A phenylalanine flanked by prolines and a glycine, in a loop of the CASTOR ACT domain-containing protein from Actinomycetota, marks the site addressed here by an 83-residue helical minibinder. Nothing below is measured: the structures are computed, and every statement about binding is inferred from them.

Target sequence: MTEGFPEGDGGPFPRRPSADARSGRRLHVVPGRFAVEHLPHATFPEDDDWIALVRAPEGLTVVREAPPFAGPELWAGFYGGEDHGLRVPGTPAEIVGPLADAGIAVFVASTYHADLVLVPEHRLKEAAEALRDAGHRVET

Starting binder: SKVTQEEIERILEALRRALPDREASERFFDEMIRLVRERYPDNPKAHKYVRMLVNLVRIMWDELSQEEVVEKFRALLRWLKAQ

Computed backbone of the complex, before any changes:
């Protein structure tokens, strides 16, 4: 028995597919290129042009759209749309695992709704292929 | 009004001469910010990027080599030229 949009015939069960269906995740290629920066001794950047901040013991990790002077390592990646599985264990692992098996470095920042998964820009096509081979739907 | 290729090389040479000395470098940073404000008054992205780069170099002063700093400013100046 499913629940959600599905029409019900009076049953008590939800009509939409289970989040546990394991058909893979829907991931979108995020437009743009990103920098992952480390700022020693900082706890907050001076500007608000950032996507993610992590205050670590070593300093501040900043993810931002790559400015012209970013580099040499640029990142690109995916954002996973998690419809209704806010507390499903192992969701990032299902994305990161295939990338690790393919030997592709990752940077992960989970959001309230999904996961931002970055890979080296030059490995983006290979990463998308690895994710598709693992059963994920990767849309551009 | 745009930064020219000849200006890029002169600006980078000035940067190389300033970098061994922190006070000279700070003067260079102030001059770069002023240059971008004057030459690109209607380009808020240019203003943001020059301040971002200056701040990065200040924070990373002990971690970036002089060659790395020069190449970051070259990238910014090339981007400015293309604006």

The binder's third helix lies across the site, from the target's Asp49 past Phe69 to Pro40, while its fourth meets Pro68 and Phe69. Each variant is built on and compared with the template, the best design so far.

## Variant 1: I33T/M52Q

The binder's Ile33 has no steady target contact, while Met52 packs against the target's Arg64, Pro67 and Phe69. Bearing I33T/M52Q, the binder is predicted to bind more strongly, and it becomes the template. Gln52 trades Pro67 for a hydrogen bond to the target's Asp49, and binder residues Lys48 and Arg51 now engage the target's Asp47. An amide plausibly suits this charged patch, although a contribution from Thr33 cannot be excluded.

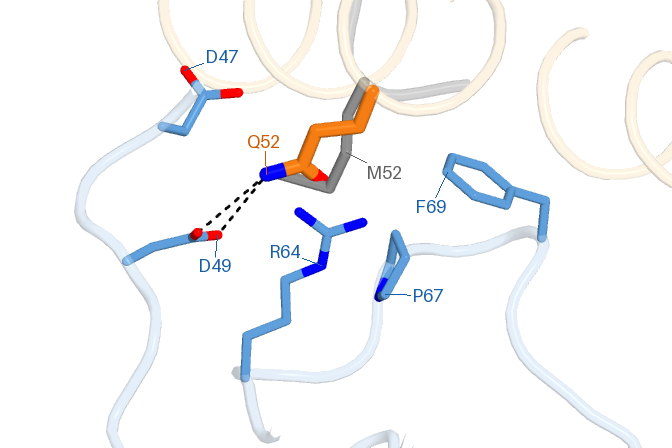
M52Q near the target's Asp47, Asp49, Arg64 and Phe69, with the old side chain gray, the new orange and target residues blue. Dashes in these pictures mark polar contacts in a single prediction; the text counts only contacts that most of the models share.

## Variant 2: L56I/E63S

In the binder, Leu56 rests on the target's Phe69 and Glu63 grazes its Pro40. The substitutions are about neutral for predicted affinity, and the template stands. Ile56 preserves the hydrophobic contact, Ser63 makes no steady one, and Gln52 leaves Phe69 at no evident cost.

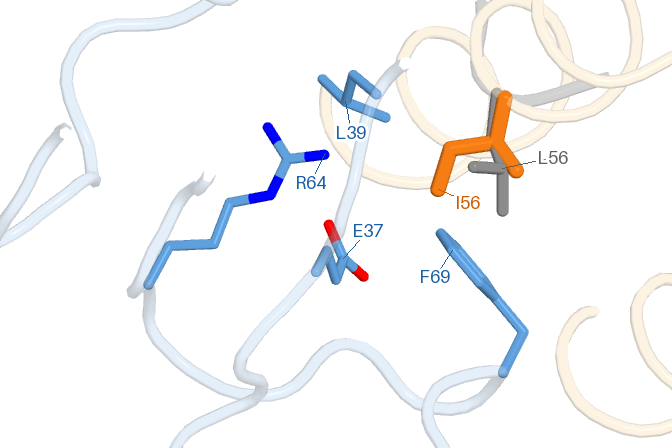
L56I beside the target's Leu39 and Phe69.

## Variant 3: E26D

The binder's Glu26, on helix 2, has no lasting target contact. The variant's modelled grip is essentially unchanged, and E26D is not retained. Asp26 keeps the charge and likewise stays out of the interface.

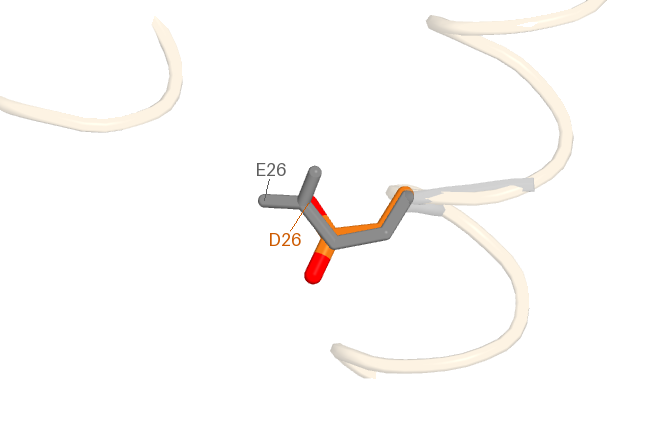
E26D, with no target residue close enough to draw.

## Variant 4: Y49N

The binder's Tyr49 lies against the target's Pro67 and Pro68. With Y49N in place, predicted binding falls. Asn49 reaches only Pro68, and several other contacts lapse, including that of binder Gln52 with target Arg64. Aromatic rings pack well on proline, and a small amide probably cannot span both residues.

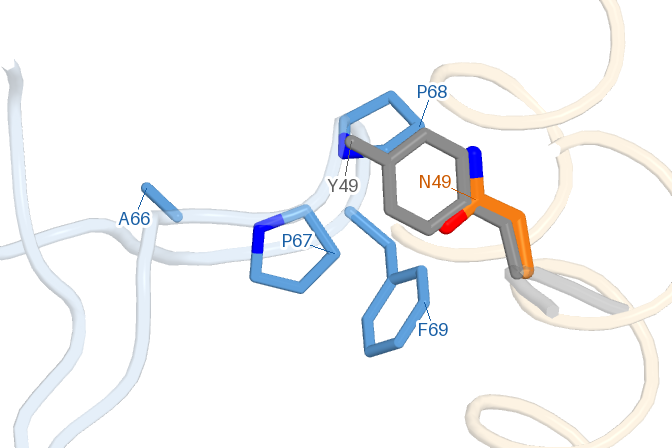
Y49N beside the target's Pro67 and Pro68.

## Variant 5: Q5E/M60L

The binder's Gln5 lies outside the interface, and Met60 packs on the target's Pro40. Bearing Q5E/M60L, the binder has much the same computed affinity, leaving the template unchanged. Glu5 makes no steady contact, while leucine apparently serves Pro40 as well as methionine does.

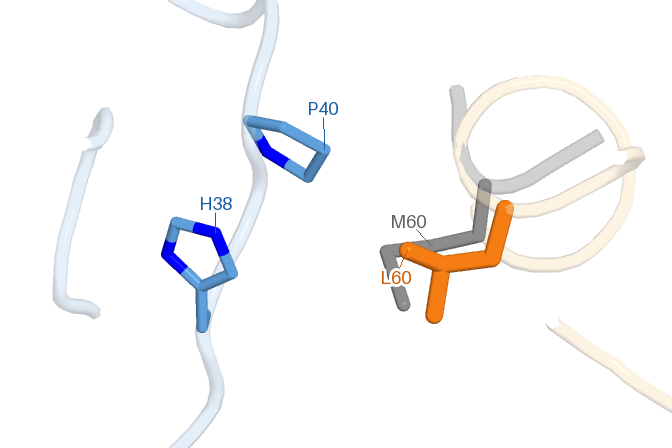
M60L near the target's His38 and Pro40.

## Variant 6: R51M/Q52N

The template's Arg51 packs on the target's Glu46 and forms a salt bridge with Asp47; its Gln52 contacts the target's Asp49, Arg64 and Phe69. The substitutions reduce predicted affinity. Met51 cannot form the bridge, and the shorter Asn52 hydrogen-bonds to Asp47 but loses Asp49 and Arg64. Either loss could be responsible.

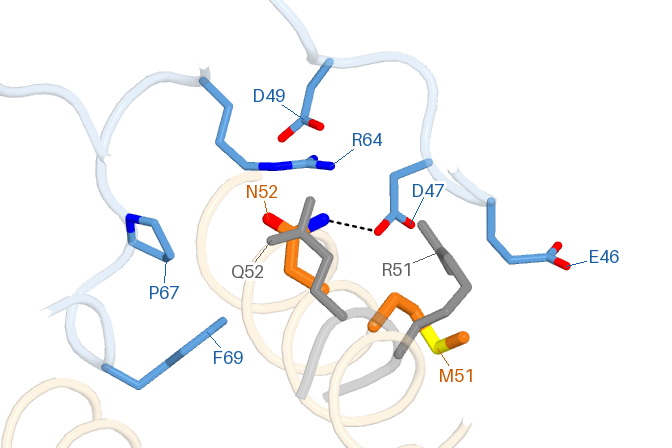
R51M/Q52N among the target's Glu46, Asp47, Asp49 and Arg64.

## Variant 7: Q52S/L56F

The binder's Gln52 hydrogen-bonds to the target's Asp49 and packs on Arg64, and both it and Leu56 touch the target's Phe69. The variant's computed grip is looser. Ser52 bonds to the target's Asp47 and Arg64 instead of Asp49, and Phe56 exchanges Phe69 for the target's Leu39. The two effects cannot be separated here.

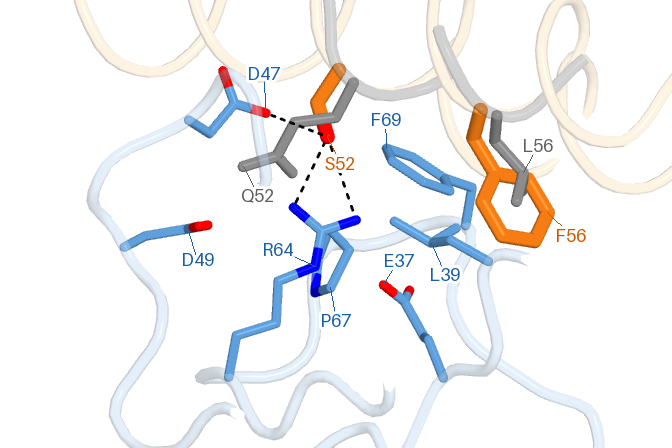
Q52S/L56F near the target's Leu39, Asp47, Arg64 and Phe69.

## Variant 8: L53N/L76Y

The binder's Leu53 packs on the target's Phe69, while Leu76 only brushes Pro68. With L53N/L76Y in place, predicted binding falls sharply. Tyr76 and other binder aromatics now meet Phe69, but Asn53 scarcely does, and Gln52 and Leu56 lose it. Added polarity and bulk together probably disrupt the hydrophobic pocket around this ring.

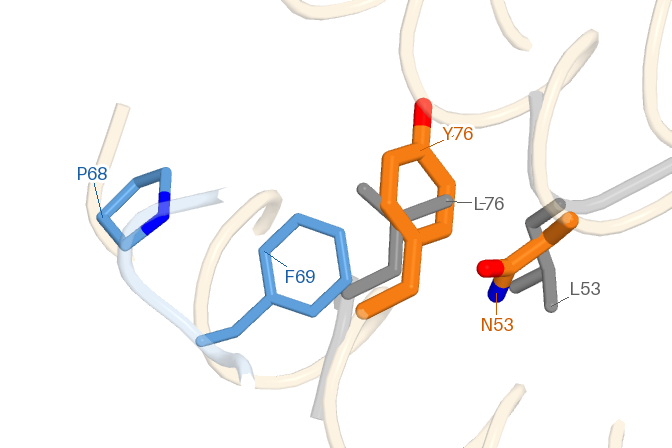
L53N/L76Y beside the target's Pro68 and Phe69.

## Variant 9: L53A/K72H

The binder's Leu53 and Lys72 both pack on the target's Phe69, and the lysine also hydrogen-bonds to its backbone. Bearing L53A/K72H, the binder is expected to bind less strongly. Both new residues still touch the ring, but the hydrogen bond disappears. That loss, the smaller surface of alanine, or both may account for the decline.

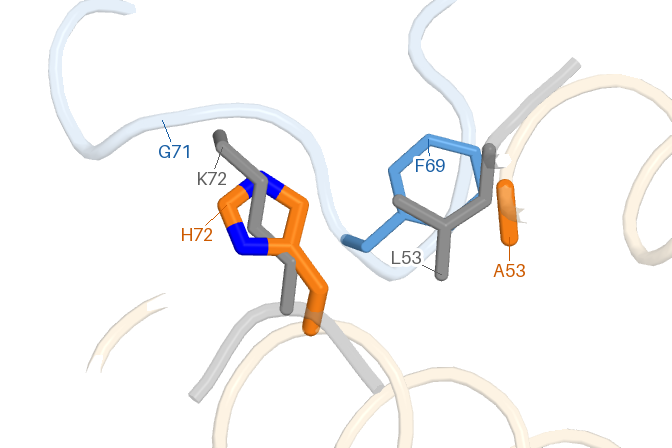
L53A/K72H near the target's Phe69 and Gly71.

## Variant 10: Y49E/Q52E

The binder's Tyr49 covers the target's Pro67 and Pro68, and Gln52 hydrogen-bonds to the target's Asp49. The substitutions greatly reduce predicted affinity. No reliable pose emerges, so the explanation is tentative: the pair removes an aromatic ring and brings negative charge toward an acidic loop.

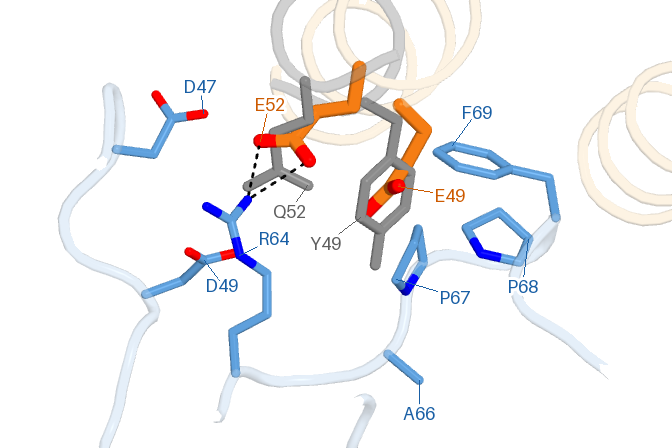
Y49E/Q52E with the target's Asp47, Asp49, Pro67 and Pro68.

## Variant 11: Y49A

This mutation removes the binder's Tyr49 ring from the target's two adjacent prolines. The variant's predicted grip is weaker. Like asparagine, alanine keeps Pro68 but loses Pro67. The binder's Lys48 and Arg51 also release the target's Asp47, while new contacts form around the target's Pro40, suggesting that tyrosine helps seat the helix.

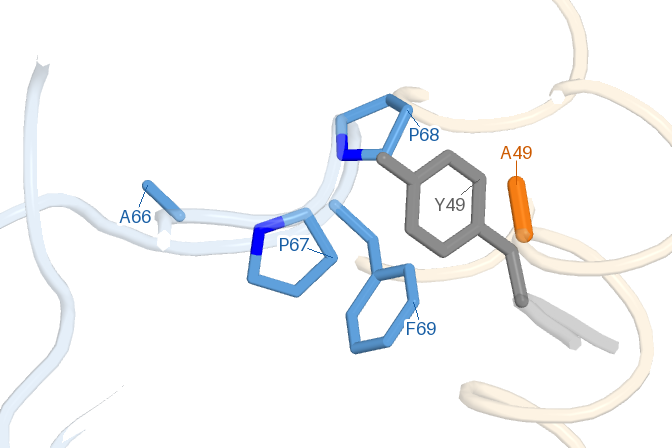
Y49A beside the target's Pro67 and Pro68.

## Variant 12: R51K/Q52D

The binder's Arg51 pairs with the target's Asp47, and Gln52 bonds to the target's Asp49. With R51K/Q52D in place, computed binding drops steeply. Lys51 preserves the salt bridge, and Asp52 gains one with the target's Arg64, but it also sits close to both target aspartates. Repulsion probably outweighs the new pairing.

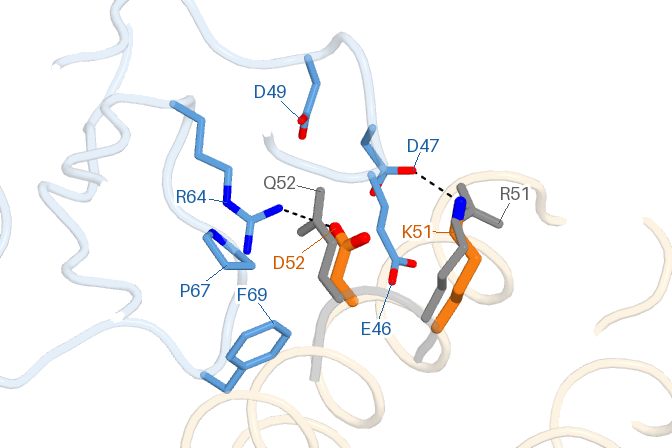
R51K/Q52D among the target's Asp47, Asp49 and Arg64.

## Variant 13: I59E

The binder's Ile59 packs against the target's Leu39 and Pro40. Bearing I59E, the binder is predicted to bind more strongly, and this variant becomes the template. Glu59 retains both contacts and extends to the target's His41 and Ala42, hydrogen-bonding to their backbone, while binder Met60 gains target His38. The carboxylate probably anchors this loop by accepting bonds from backbone NH groups, which isoleucine cannot do.

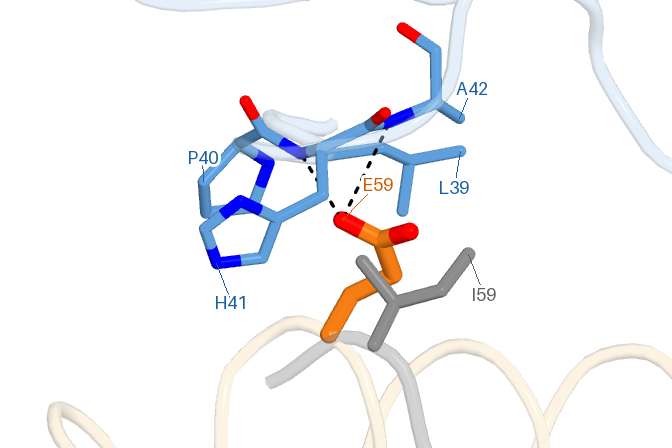
I59E against the target's Leu39, Pro40, His41 and Ala42.

## Variant 14: Y49K/M60F

In the new template, Tyr49 packs on the target's Pro67 and Pro68, and Met60 on its His38 and Pro40. The substitutions lower predicted affinity severely. The complex cannot be modelled with confidence; losing tyrosine fits the earlier results, but the bulk of Phe60 may also matter.

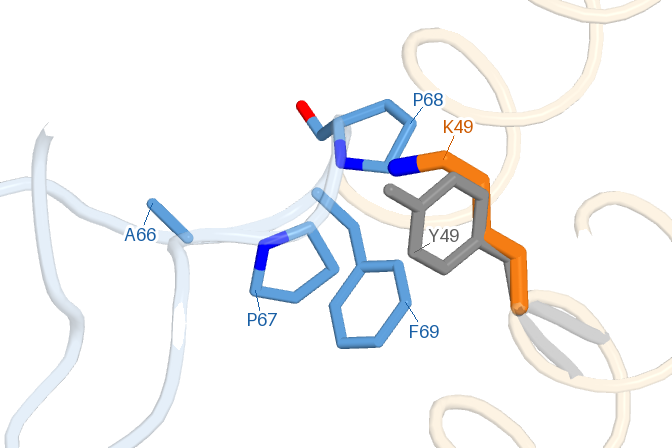
Y49K laid onto the earlier design's pose, near the target's Pro67 and Pro68.

## Variant 15: K72E

The binder's Lys72 contacts both the ring and the backbone of the target's Phe69. The variant's modelled grip is far looser. Glu72 keeps the packing but, like histidine, loses the hydrogen bond. A carboxylate cannot donate to a backbone carbonyl, and its charge probably compounds the loss on this acidic target.

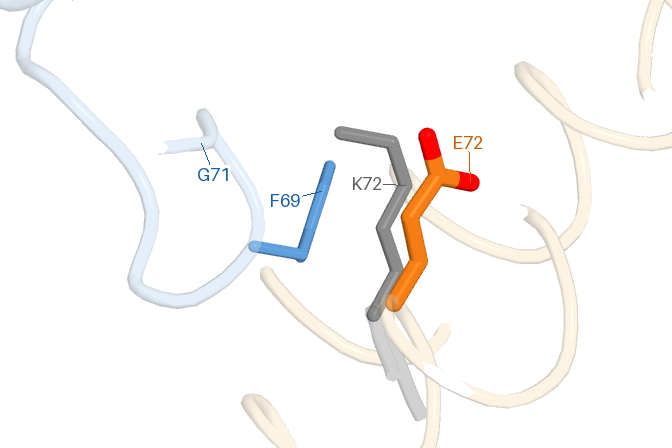
K72E near the target's Phe69 and Gly71.

## Variant 16: Q52S

The template's Gln52 now packs on the target's Glu46, Arg64 and Phe69 and hydrogen-bonds to both Asp47 and Asp49. With Q52S in place, predicted binding falls. Serine bonds to Asp47 and Arg64 but no longer reaches Glu46 or Asp49. Since it acts alone here, hydrogen bonding seems insufficient to compensate for a short side chain.

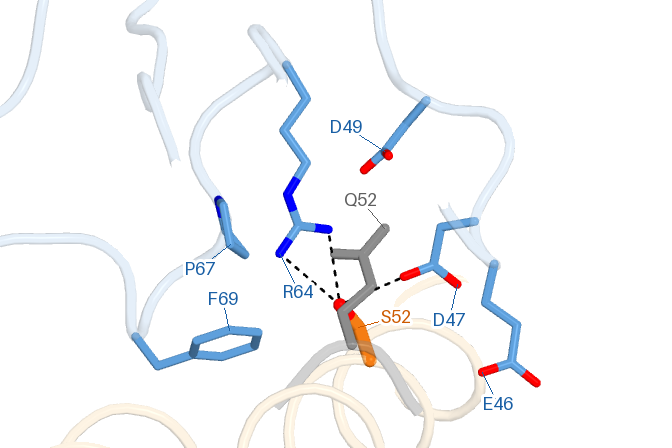
Q52S among the target's Glu46, Asp47, Asp49 and Arg64.

## Variant 17: Q52L/L56F

The binder's Gln52 bonds to both target aspartates, and Leu56 rests on the target's Phe69. Bearing Q52L/L56F, the binder is expected to bind about as strongly, so the template stands. Leu52 packs on the target's Asp47, Arg64 and Phe69 without hydrogen bonds, and Phe56 again turns to its Leu39. Packing can apparently replace the polar contacts, and the comparison points to serine as the liability in Q52S/L56F.

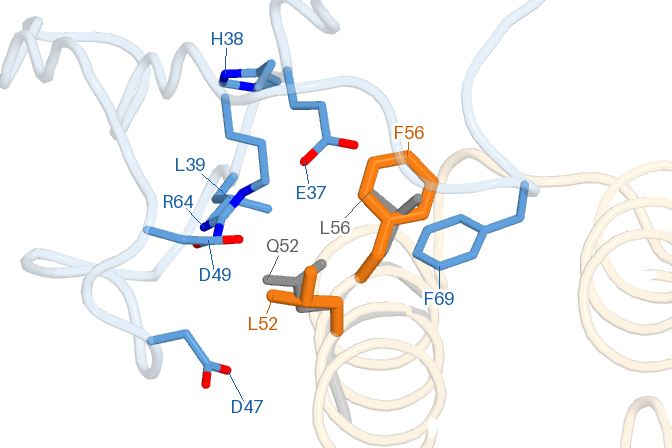
Q52L/L56F near the target's Leu39, Asp47, Arg64 and Phe69.

## Variant 18: Y49R/R51E

The binder's Tyr49 covers the target's proline pair, while Arg51 contacts the target's Glu46 and Asp47. The substitutions markedly reduce predicted affinity. No dependable pose is obtained, but loss of the ring and charge reversal beside two acids are both plausible causes.

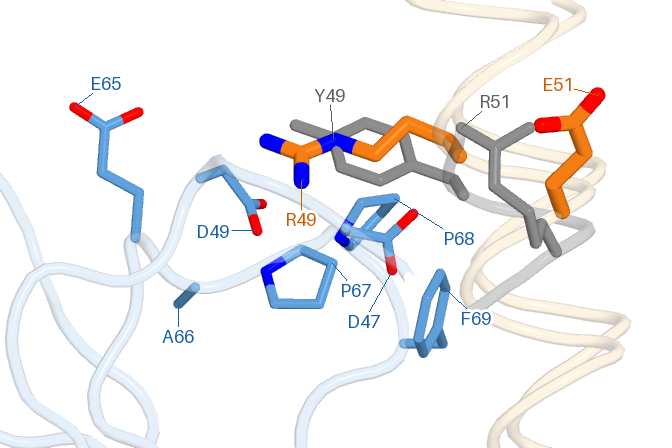
Y49R/R51E with the target's Asp47, Asp49, Pro67 and Pro68.

## The resulting design

The best design carries I33T/M52Q/I59E. It is predicted to bind far more strongly than the starting binder, with a confidently modelled interface.

Final sequence: SKVTQEEIERILEALRRALPDREASERFFDEMTRLVRERYPDNPKAHKYVRQLVNLVREMWDELSQEEVVEKFRALLRWLKAQ

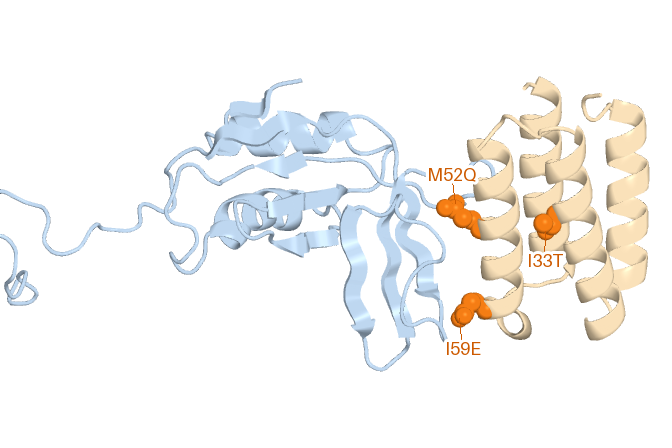
The final complex, with the target pale blue, the binder pale orange and the side chains that differ from the start as orange spheres.

The predictions favor enclosing the target's Phe69 with hydrophobic binder residues at 53, 56 and 75, with Lys72 bonding to its backbone. On the target's Pro67 and Pro68 they favor the binder's Tyr49, supported by Trp79. At the target's acidic loop of Glu46, Asp47 and Asp49, they favor positive charge at binder positions 48 and 51 and a neutral side chain with sufficient reach at 52: glutamine, or leucine when paired with Phe56. The backbone of the target's His41 and Ala42 is best met by the binder's Glu59, with methionine or leucine at 60 covering the target's Pro40.

The models argue against replacing the binder's Tyr49 or Lys72, or shortening residue 52. On the evidence of paired mutations, they also disfavor a small or polar residue at 53 and acids at 51 or 52. Negative charge is thus favored where it meets the target's backbone NH groups, and best kept away from its aspartates.